# Side-chain replacements in a nanobody designed against a halobacterial winged helix-turn-helix protein

A helical glutamate, met by both an arginine and a tyrosine of the binder, distinguished the site on the target, a winged helix-turn-helix domain-containing protein from Halobacteria. The binder was a 121-residue nanobody (VHH). All structures and outcomes here were computed, and none was measured.

Target sequence: MASKQENEAGTNEEINWNVISYVISSHYRLAVLERLSEGPATPTRIASDTEQHVAHISRALQRLRERDQVDLLVPEDRTKGRVYGLTDEGERSWKIIDEEELL

Starting design: QVQLQESGGGLVQPGGSLRLSCAASGRVLSNSIWSWFRQAPGKEREFVATAVWSTGATFYADSVQGRFTVSRDNAKNTVYLQMNSLKPEDTAVYYCAITQRLSPGVYEQYWGQGTQVTVSS

Here is the predicted structure of the unmutated complex.
Amino acid sequence: MASKQENEAGTNEEINWNVISYVISSHYRLAVLERLSEGPATPTRIASDTEQHVAHISRALQRLRERDQVDLLVPEDRTKGRVYGLTDEGERSWKIIDEEELL
Amino acid sequence: QVQLQESGGGLVQPGGSLRLSCAASGRVLSNSIWSWFRQAPGKEREFVATAVWSTGATFYADSVQGRFTVSRDNAKNTVYLQMNSLKPEDTAVYYCAITQRLSPGVYEQYWGQGTQVTVSS
């Protein structure tokens, strides 16, 4: 669990800084989130596009799904073509990372 | 390639302070994200703190919030972790890592070898 330390102007939108710090502290999670911001993809396609091993991508997808950042877009029992995409929360997380210039 | 060297660990009594350093050499990009992790015996490595190099934004695990402070020295390519009010549960090997975005969607992460912090009476 983590918090951003800031003096803020009293915004009402609650930003989940625990998720943001969780994402930015792992290059696998950053790669997944950014790649899926460009559109849905399978673990194999994400691995290829991010130049990472698919096992690491699959683990990152599982961890991000547990935190409602990504979701499986096809039936759970599918063994091939398991396409993932960002949830609304995942889109919001990536927008914060990009707009706060954390990269 | 990026090389990282942690230093500043040691033995300290509860309530004491230590300052860890993470010095980087090699091709460190302006968009780098510097993170501190720690690993106690028999436990998984856990997040401690992060500093975003470009903006200076910092993030802390709840267990260290208010006690630890991250700072940086741009001229030395170095990030510091000031650890105050140390507790026995802070005992761990502390690691520094750098994450860099090479291009959209493509990231690399580099790790130091770690420095031991022991908090014991």

Residues were numbered sequentially along each chain, not by an antibody scheme. The glutamate, target E34, faced the binder's third complementarity-determining loop (CDR3), which also covered target H27, L30, A31 and T50 to Q52. CDR1, CDR2 and framework residues F37 and F47 lay against target W17, S21, I24, S25 and the C-terminal tail, E101 to L103.

Mutant 1. Modeling suggested that, upon the replacements S35->Y and V106->K, the binder lost affinity for the target. In the starting design, S35 of CDR1 grazed target S25, and V106 of CDR3 rested on target T50 and E51. The mutant could not be placed reliably on the target. Either larger side chain may have been hard to accommodate, but their effects were not separated.

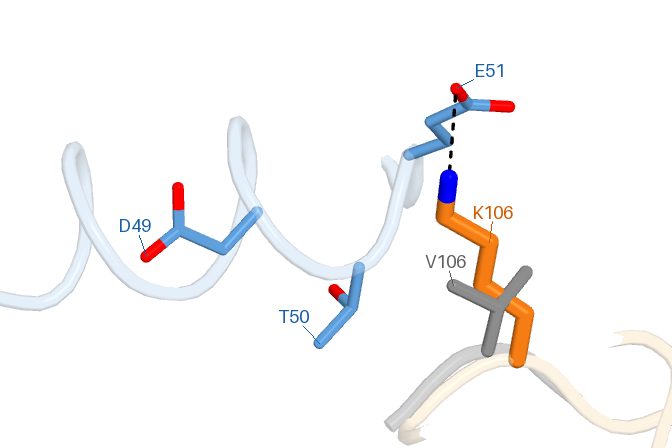
Binder V106->K near target D49, T50 and E51, with the old side chain in gray, the new one in orange and target residues in blue. The close-ups each come from a single predicted structure, whose polar contacts are dashed; a bond that most other predictions lack is treated as absent in the text.

Mutant 2. With T55->V and P104->Y, binding was expected to be on par with that of the starting design. Valine preserved the CDR2 contact with target E101, and tyrosine lay against target E34, which the CDR3 proline had only brushed. Binder S54 lost its hydrogen bond to the backbone of target E101. These changes may have been minor or offsetting, and neither replacement was kept.

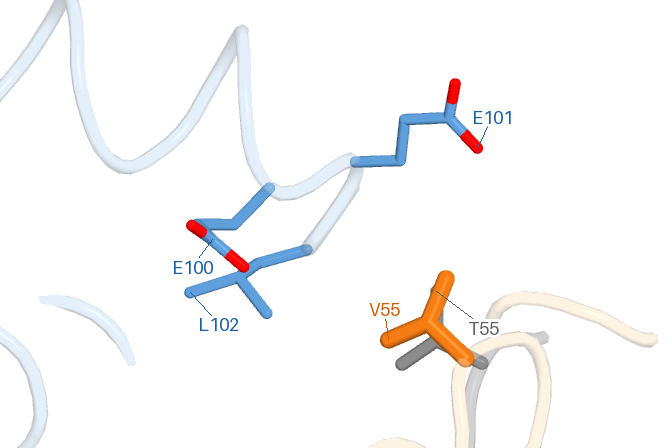
Binder T55->V beside target E100, E101 and L102.

Mutant 3. Introducing R101->H into CDR3 decreased the predicted affinity. The salt bridge to target E34 became a hydrogen bond, probably a poorer interaction because histidine is shorter and mostly uncharged. New contacts from binder T58, Y60 and Q65 to target S3 and Q5 did not make up the difference.

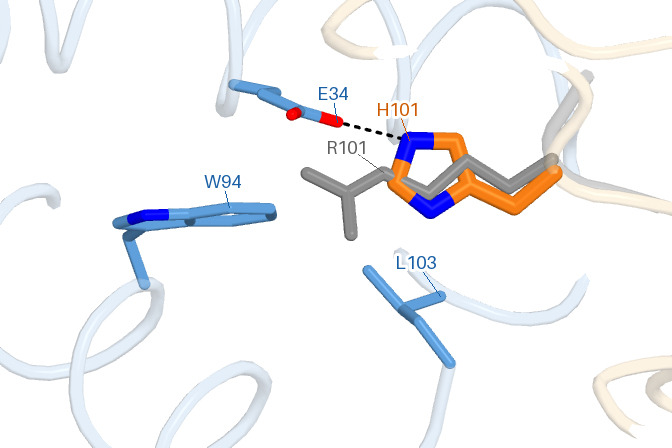
Binder R101->H with target E34, W94 and L103.

Mutant 4. P104->R left the nanobody an equally good binder in the model. Whereas proline had skimmed target E34, arginine formed a salt bridge with target E38. Surface ion pairs often gain little over contact with water, which might explain the result. Proline was retained.

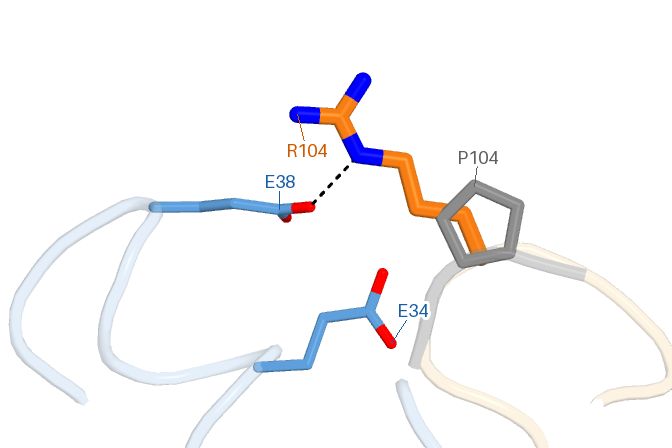
Binder P104->R near target E34 and E38.

Mutant 5. Upon R101->K, the binder was predicted to lose affinity. Lysine maintained the salt bridge to target E34, and both it and binder I33 gained contact with target L103. Since histidine had also fallen short, the position seemed to favor the reach and broad, charged guanidinium group of arginine.

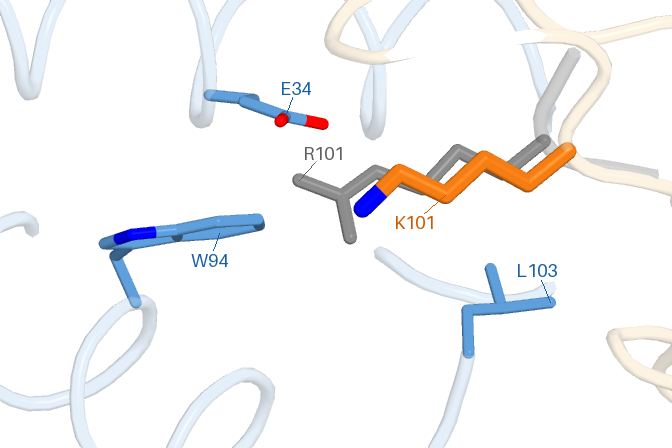
Binder R101->K with target E34, W94 and L103.

Mutant 6. For N31->V in CDR1, binding was expected to match that of the best design so far, still the starting sequence. Valine leaned on target L103 as asparagine had, and binder Y60 picked up a contact with target Q5. A more hydrophobic partner for the terminal leucine brought no evident benefit and was not adopted.

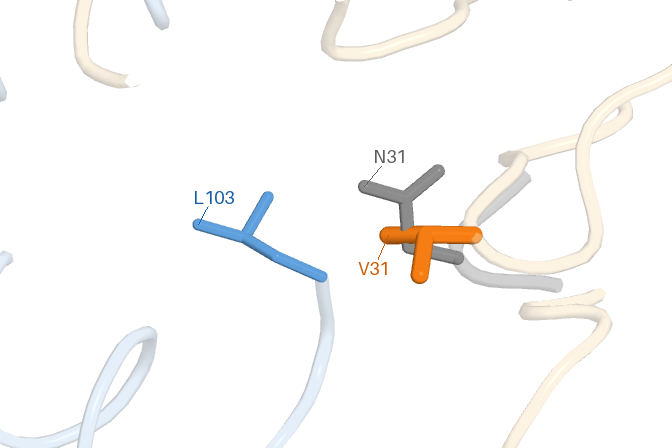
Binder N31->V beside target L103.

Mutant 7. Introducing T58->R and Y107->D greatly decreased the computed affinity. T58 in CDR2 had made no persistent contact. Y107 in CDR3 had nestled among target H27, L30, A31 and L103, hydrogen bonding to target E34 and, through its backbone, to Q52. No dependable complex emerged. Trading that ring for a negative charge near E34 was the likelier cause, although neither replacement was tested alone.

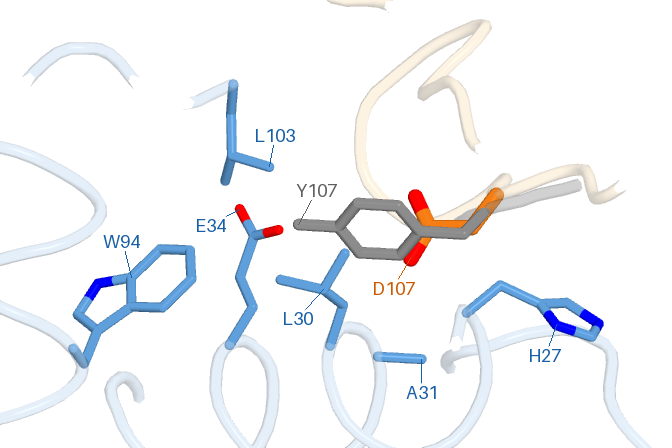
Binder Y107->D, laid onto the earlier design's pose, among target H27, L30, A31, E34 and L103.

Mutant 8. N31->T left the predicted strength of binding about the same and was not kept. Threonine touched target L103, as asparagine and valine had, suggesting that this CDR1 contact accepted small polar and nonpolar side chains alike.

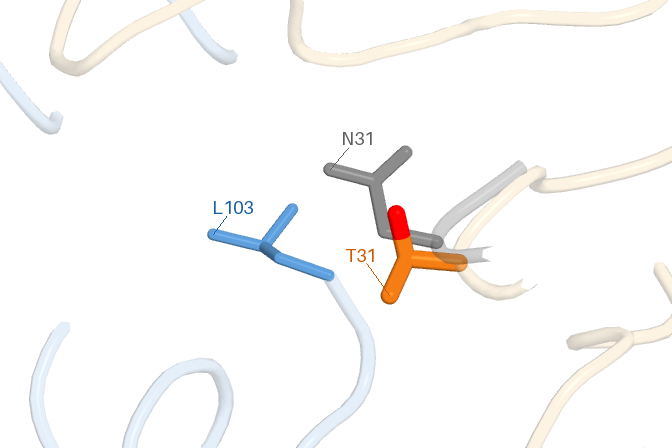
Binder N31->T beside target L103.

Mutant 9. Modeling suggested that, upon T99->V, the binder gained affinity. The CDR3 threonine had rested on target H27, whereas valine contacted both S26 and H27. Binder Q109 added a hydrogen bond to the backbone of target H27, while binder S54 lost its bond to target E101. Exchanging a hydroxyl for a methyl group probably improved packing with little change in size. This mutant became the best design so far.

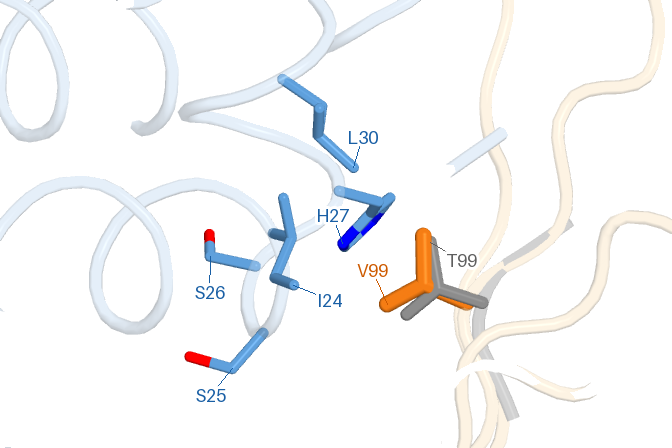
Binder T99->V with target I24, S25, S26, H27 and L30.

Mutant 10. For R101->K, now alongside V99, binding was expected to be weaker than that of the best design so far. Lysine again paired with target E34 but lacked the contact with target L103 that arginine made in this background. Binder I33 gained contact with that leucine, while binder T50 and T55 lost theirs with target I24 and E101, respectively. Positive charge alone again appeared insufficient.

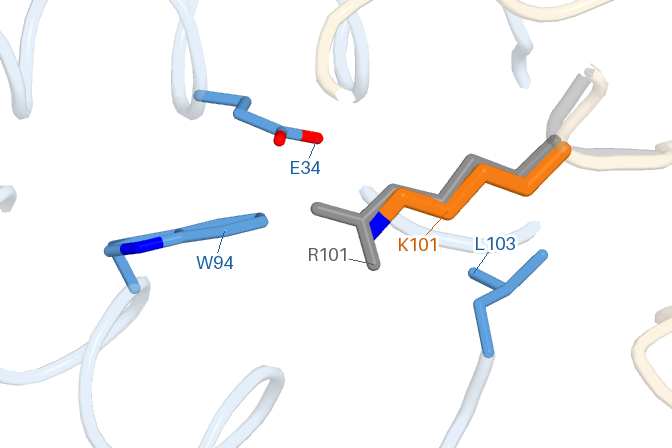
Binder R101->K near target E34, W94 and L103.

Mutant 11. Introducing Q109->R into CDR3 sharply decreased the predicted affinity. Glutamine had lain against target H27 and hydrogen bonded to its side chain and to the backbone of target S25 and H27. The mutant's binding geometry was uncertain. An amide both donates and accepts hydrogen bonds, so the longer, donor-only arginine side chain probably could not reproduce this network.

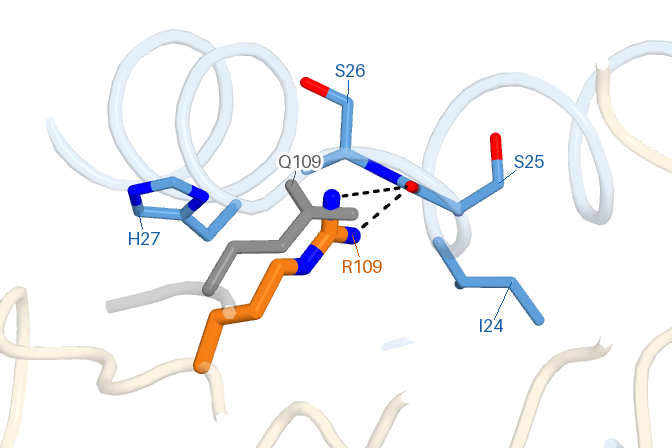
Binder Q109->R with target I24, S25, S26 and H27.

Mutant 12. V99->A with V106->P left the nanobody a much weaker binder in the model, without a reliable placement. Binder V99 had covered target S26 and H27, and binder V106 had touched target E51. Alanine may have left a gap, and proline may have distorted CDR3 next to Y107, but the loss could not be assigned to either.

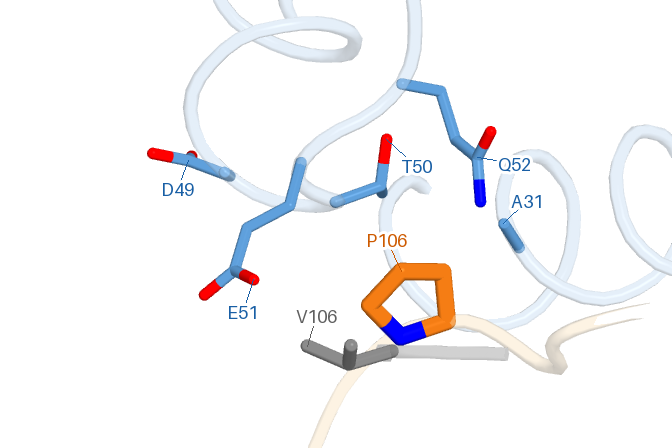
Binder V106->P, laid onto the earlier design's pose, near target A31 and D49 to Q52.

Mutant 13. Upon S103->R, the binder was predicted to gain affinity. The CDR3 serine had no lasting contact with the target, whereas arginine formed a salt bridge with target E51. Its length and charge presumably let it engage an acidic loop residue beyond the reach of serine. R103 was carried forward with V99.

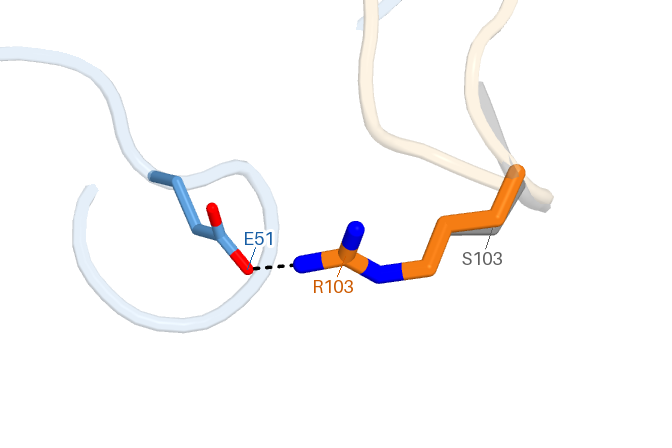
Binder S103->R near target E51.

Mutant 14. For F59->Y in CDR2, binding was expected to be weaker than that of the best design so far. Phenylalanine had sat against target W17, S21, I24 and L102. Tyrosine exchanged the L102 contact for one with target K4, and binder T55 lost touch with target E101. The added hydroxyl was probably ill suited to this largely hydrophobic patch.

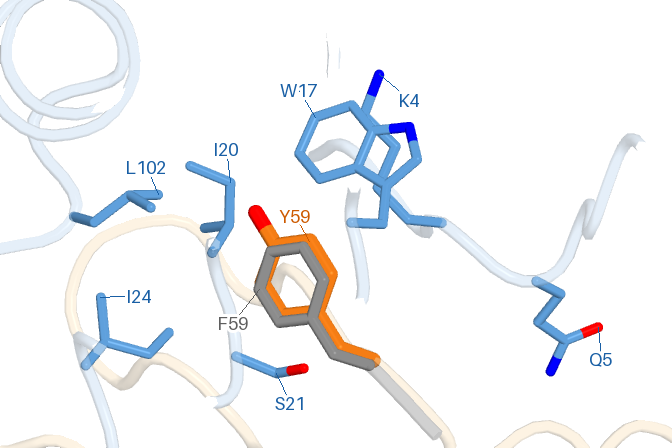
Binder F59->Y among target K4, W17, S21, I24 and L102.

Mutant 15. Introducing R103->D and P104->D greatly decreased the computed affinity. The salt bridge to target E51 and the light touch on target E34 disappeared, and neither aspartate found a steady partner. Binder G105 also lost its backbone hydrogen bond to E34, and binder T55 and R101 parted from target E101 and L103, respectively. Repulsion from the acidic surface was a plausible cause, though each replacement's share was unknown.

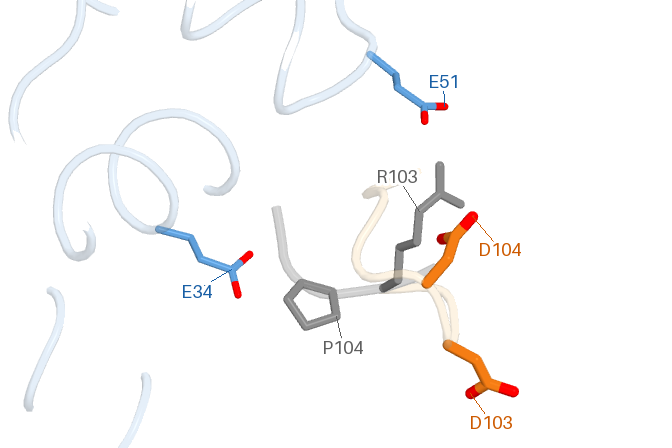
Binder R103->D and P104->D near target E34 and E51.

Mutant 16. I33->P with Y107->H left a far weaker predicted binder, whose position on the target was unresolved. I33 in CDR1 had contacted target I24, and Y107 had occupied the surface around target H27, L30, A31 and E34. Histidine, like aspartate, may have been too short to stand in for tyrosine, but proline could also have disturbed the CDR1 backbone.

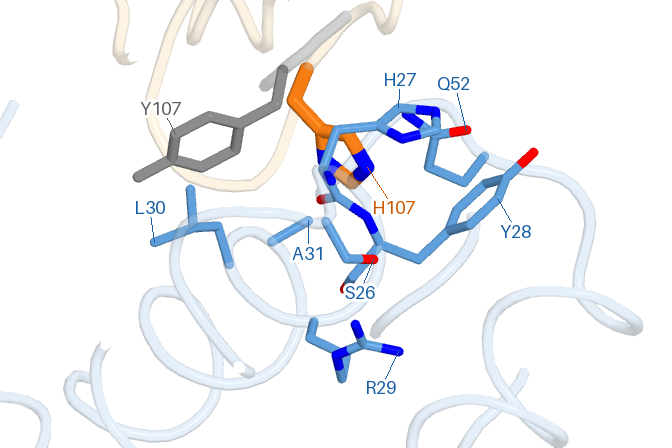
Binder Y107->H, laid onto the earlier design's pose, near target H27, L30, A31 and Q52.

Mutant 17. Modeling suggested that, upon I33->N and G105->F, the binder gained affinity. In place of isoleucine's packing against target I24, asparagine hydrogen bonded to the backbone of target I24 and L102 and touched L103. Phenylalanine kept glycine's backbone hydrogen bond to target E34 and spread over target E34, R35, E38, D49 and T50. Satisfying backbone polar groups and covering the aliphatic parts of charged side chains could both have helped. Neither replacement was isolated, and both were carried forward.

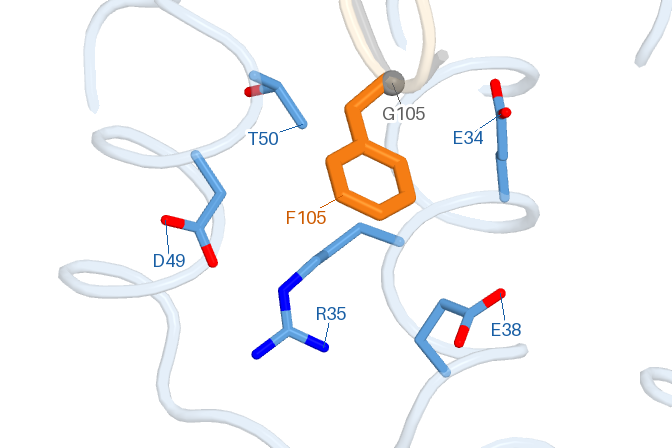
Binder G105->F with target E34, R35, E38, D49 and T50.

Mutant 18. For P104->A, binding was expected to be on par with that of the best design so far. Alanine, like proline, only grazed target E34, and binder Y107 lost its contact with target L103. The loop apparently did not depend on proline's rigidity, but the replacement offered no advantage and was not kept.

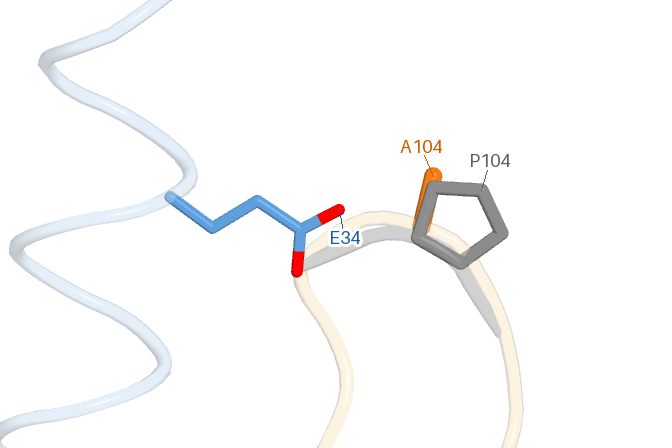
Binder P104->A beside target E34.

The best design overall was mutant 17, which carried I33->N, T99->V, S103->R and G105->F. It was predicted to bind far more strongly than the starting design, and its interface was modeled with confidence.

Final design: QVQLQESGGGLVQPGGSLRLSCAASGRVLSNSNWSWFRQAPGKEREFVATAVWSTGATFYADSVQGRFTVSRDNAKNTVYLQMNSLKPEDTAVYYCAIVQRLRPFVYEQYWGQGTQVTVSS

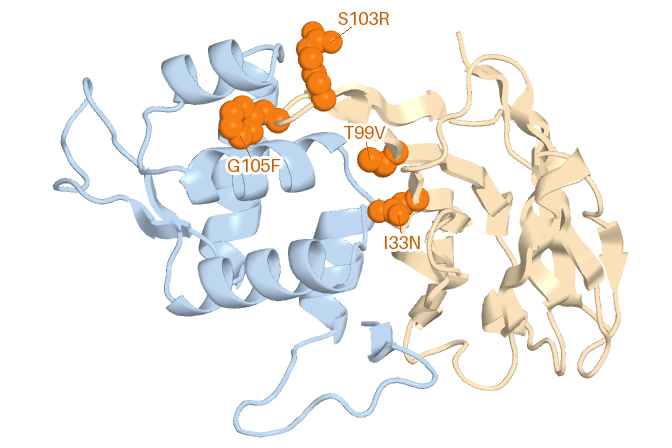
The whole final complex, with the target in pale blue, the binder in pale orange and side chains that differ from the start as orange spheres.

Overall, the predictions favored a CDR3 that met the target's acidic face with arginines, at binder position 101 for target E34 and at 103 for target E51. Around target H27, they favored binder V99 for compact nonpolar packing, Q109 for its hydrogen-bonding amide and, on evidence from paired replacements only, Y107 for its ring and hydroxyl. The patch formed by target W17, I24 and L102 preferred phenylalanine to tyrosine at binder position 59. Binder N33 and F105 were favored as a pair, the amide facing target backbone and the ring lying between target E34 and T50.

Binder positions 31 and 104 tolerated several side chains without predicted gain, and an added salt bridge or extra contact with the target's N-terminal segment did not guarantee improvement. The predictions argued against shortening binder R101, even with its charge preserved, and against arginine at 109. With less certainty, because the replacements came in pairs, they also disfavored aspartate in CDR3, proline at 33 or 106, and larger side chains at 35 and 106.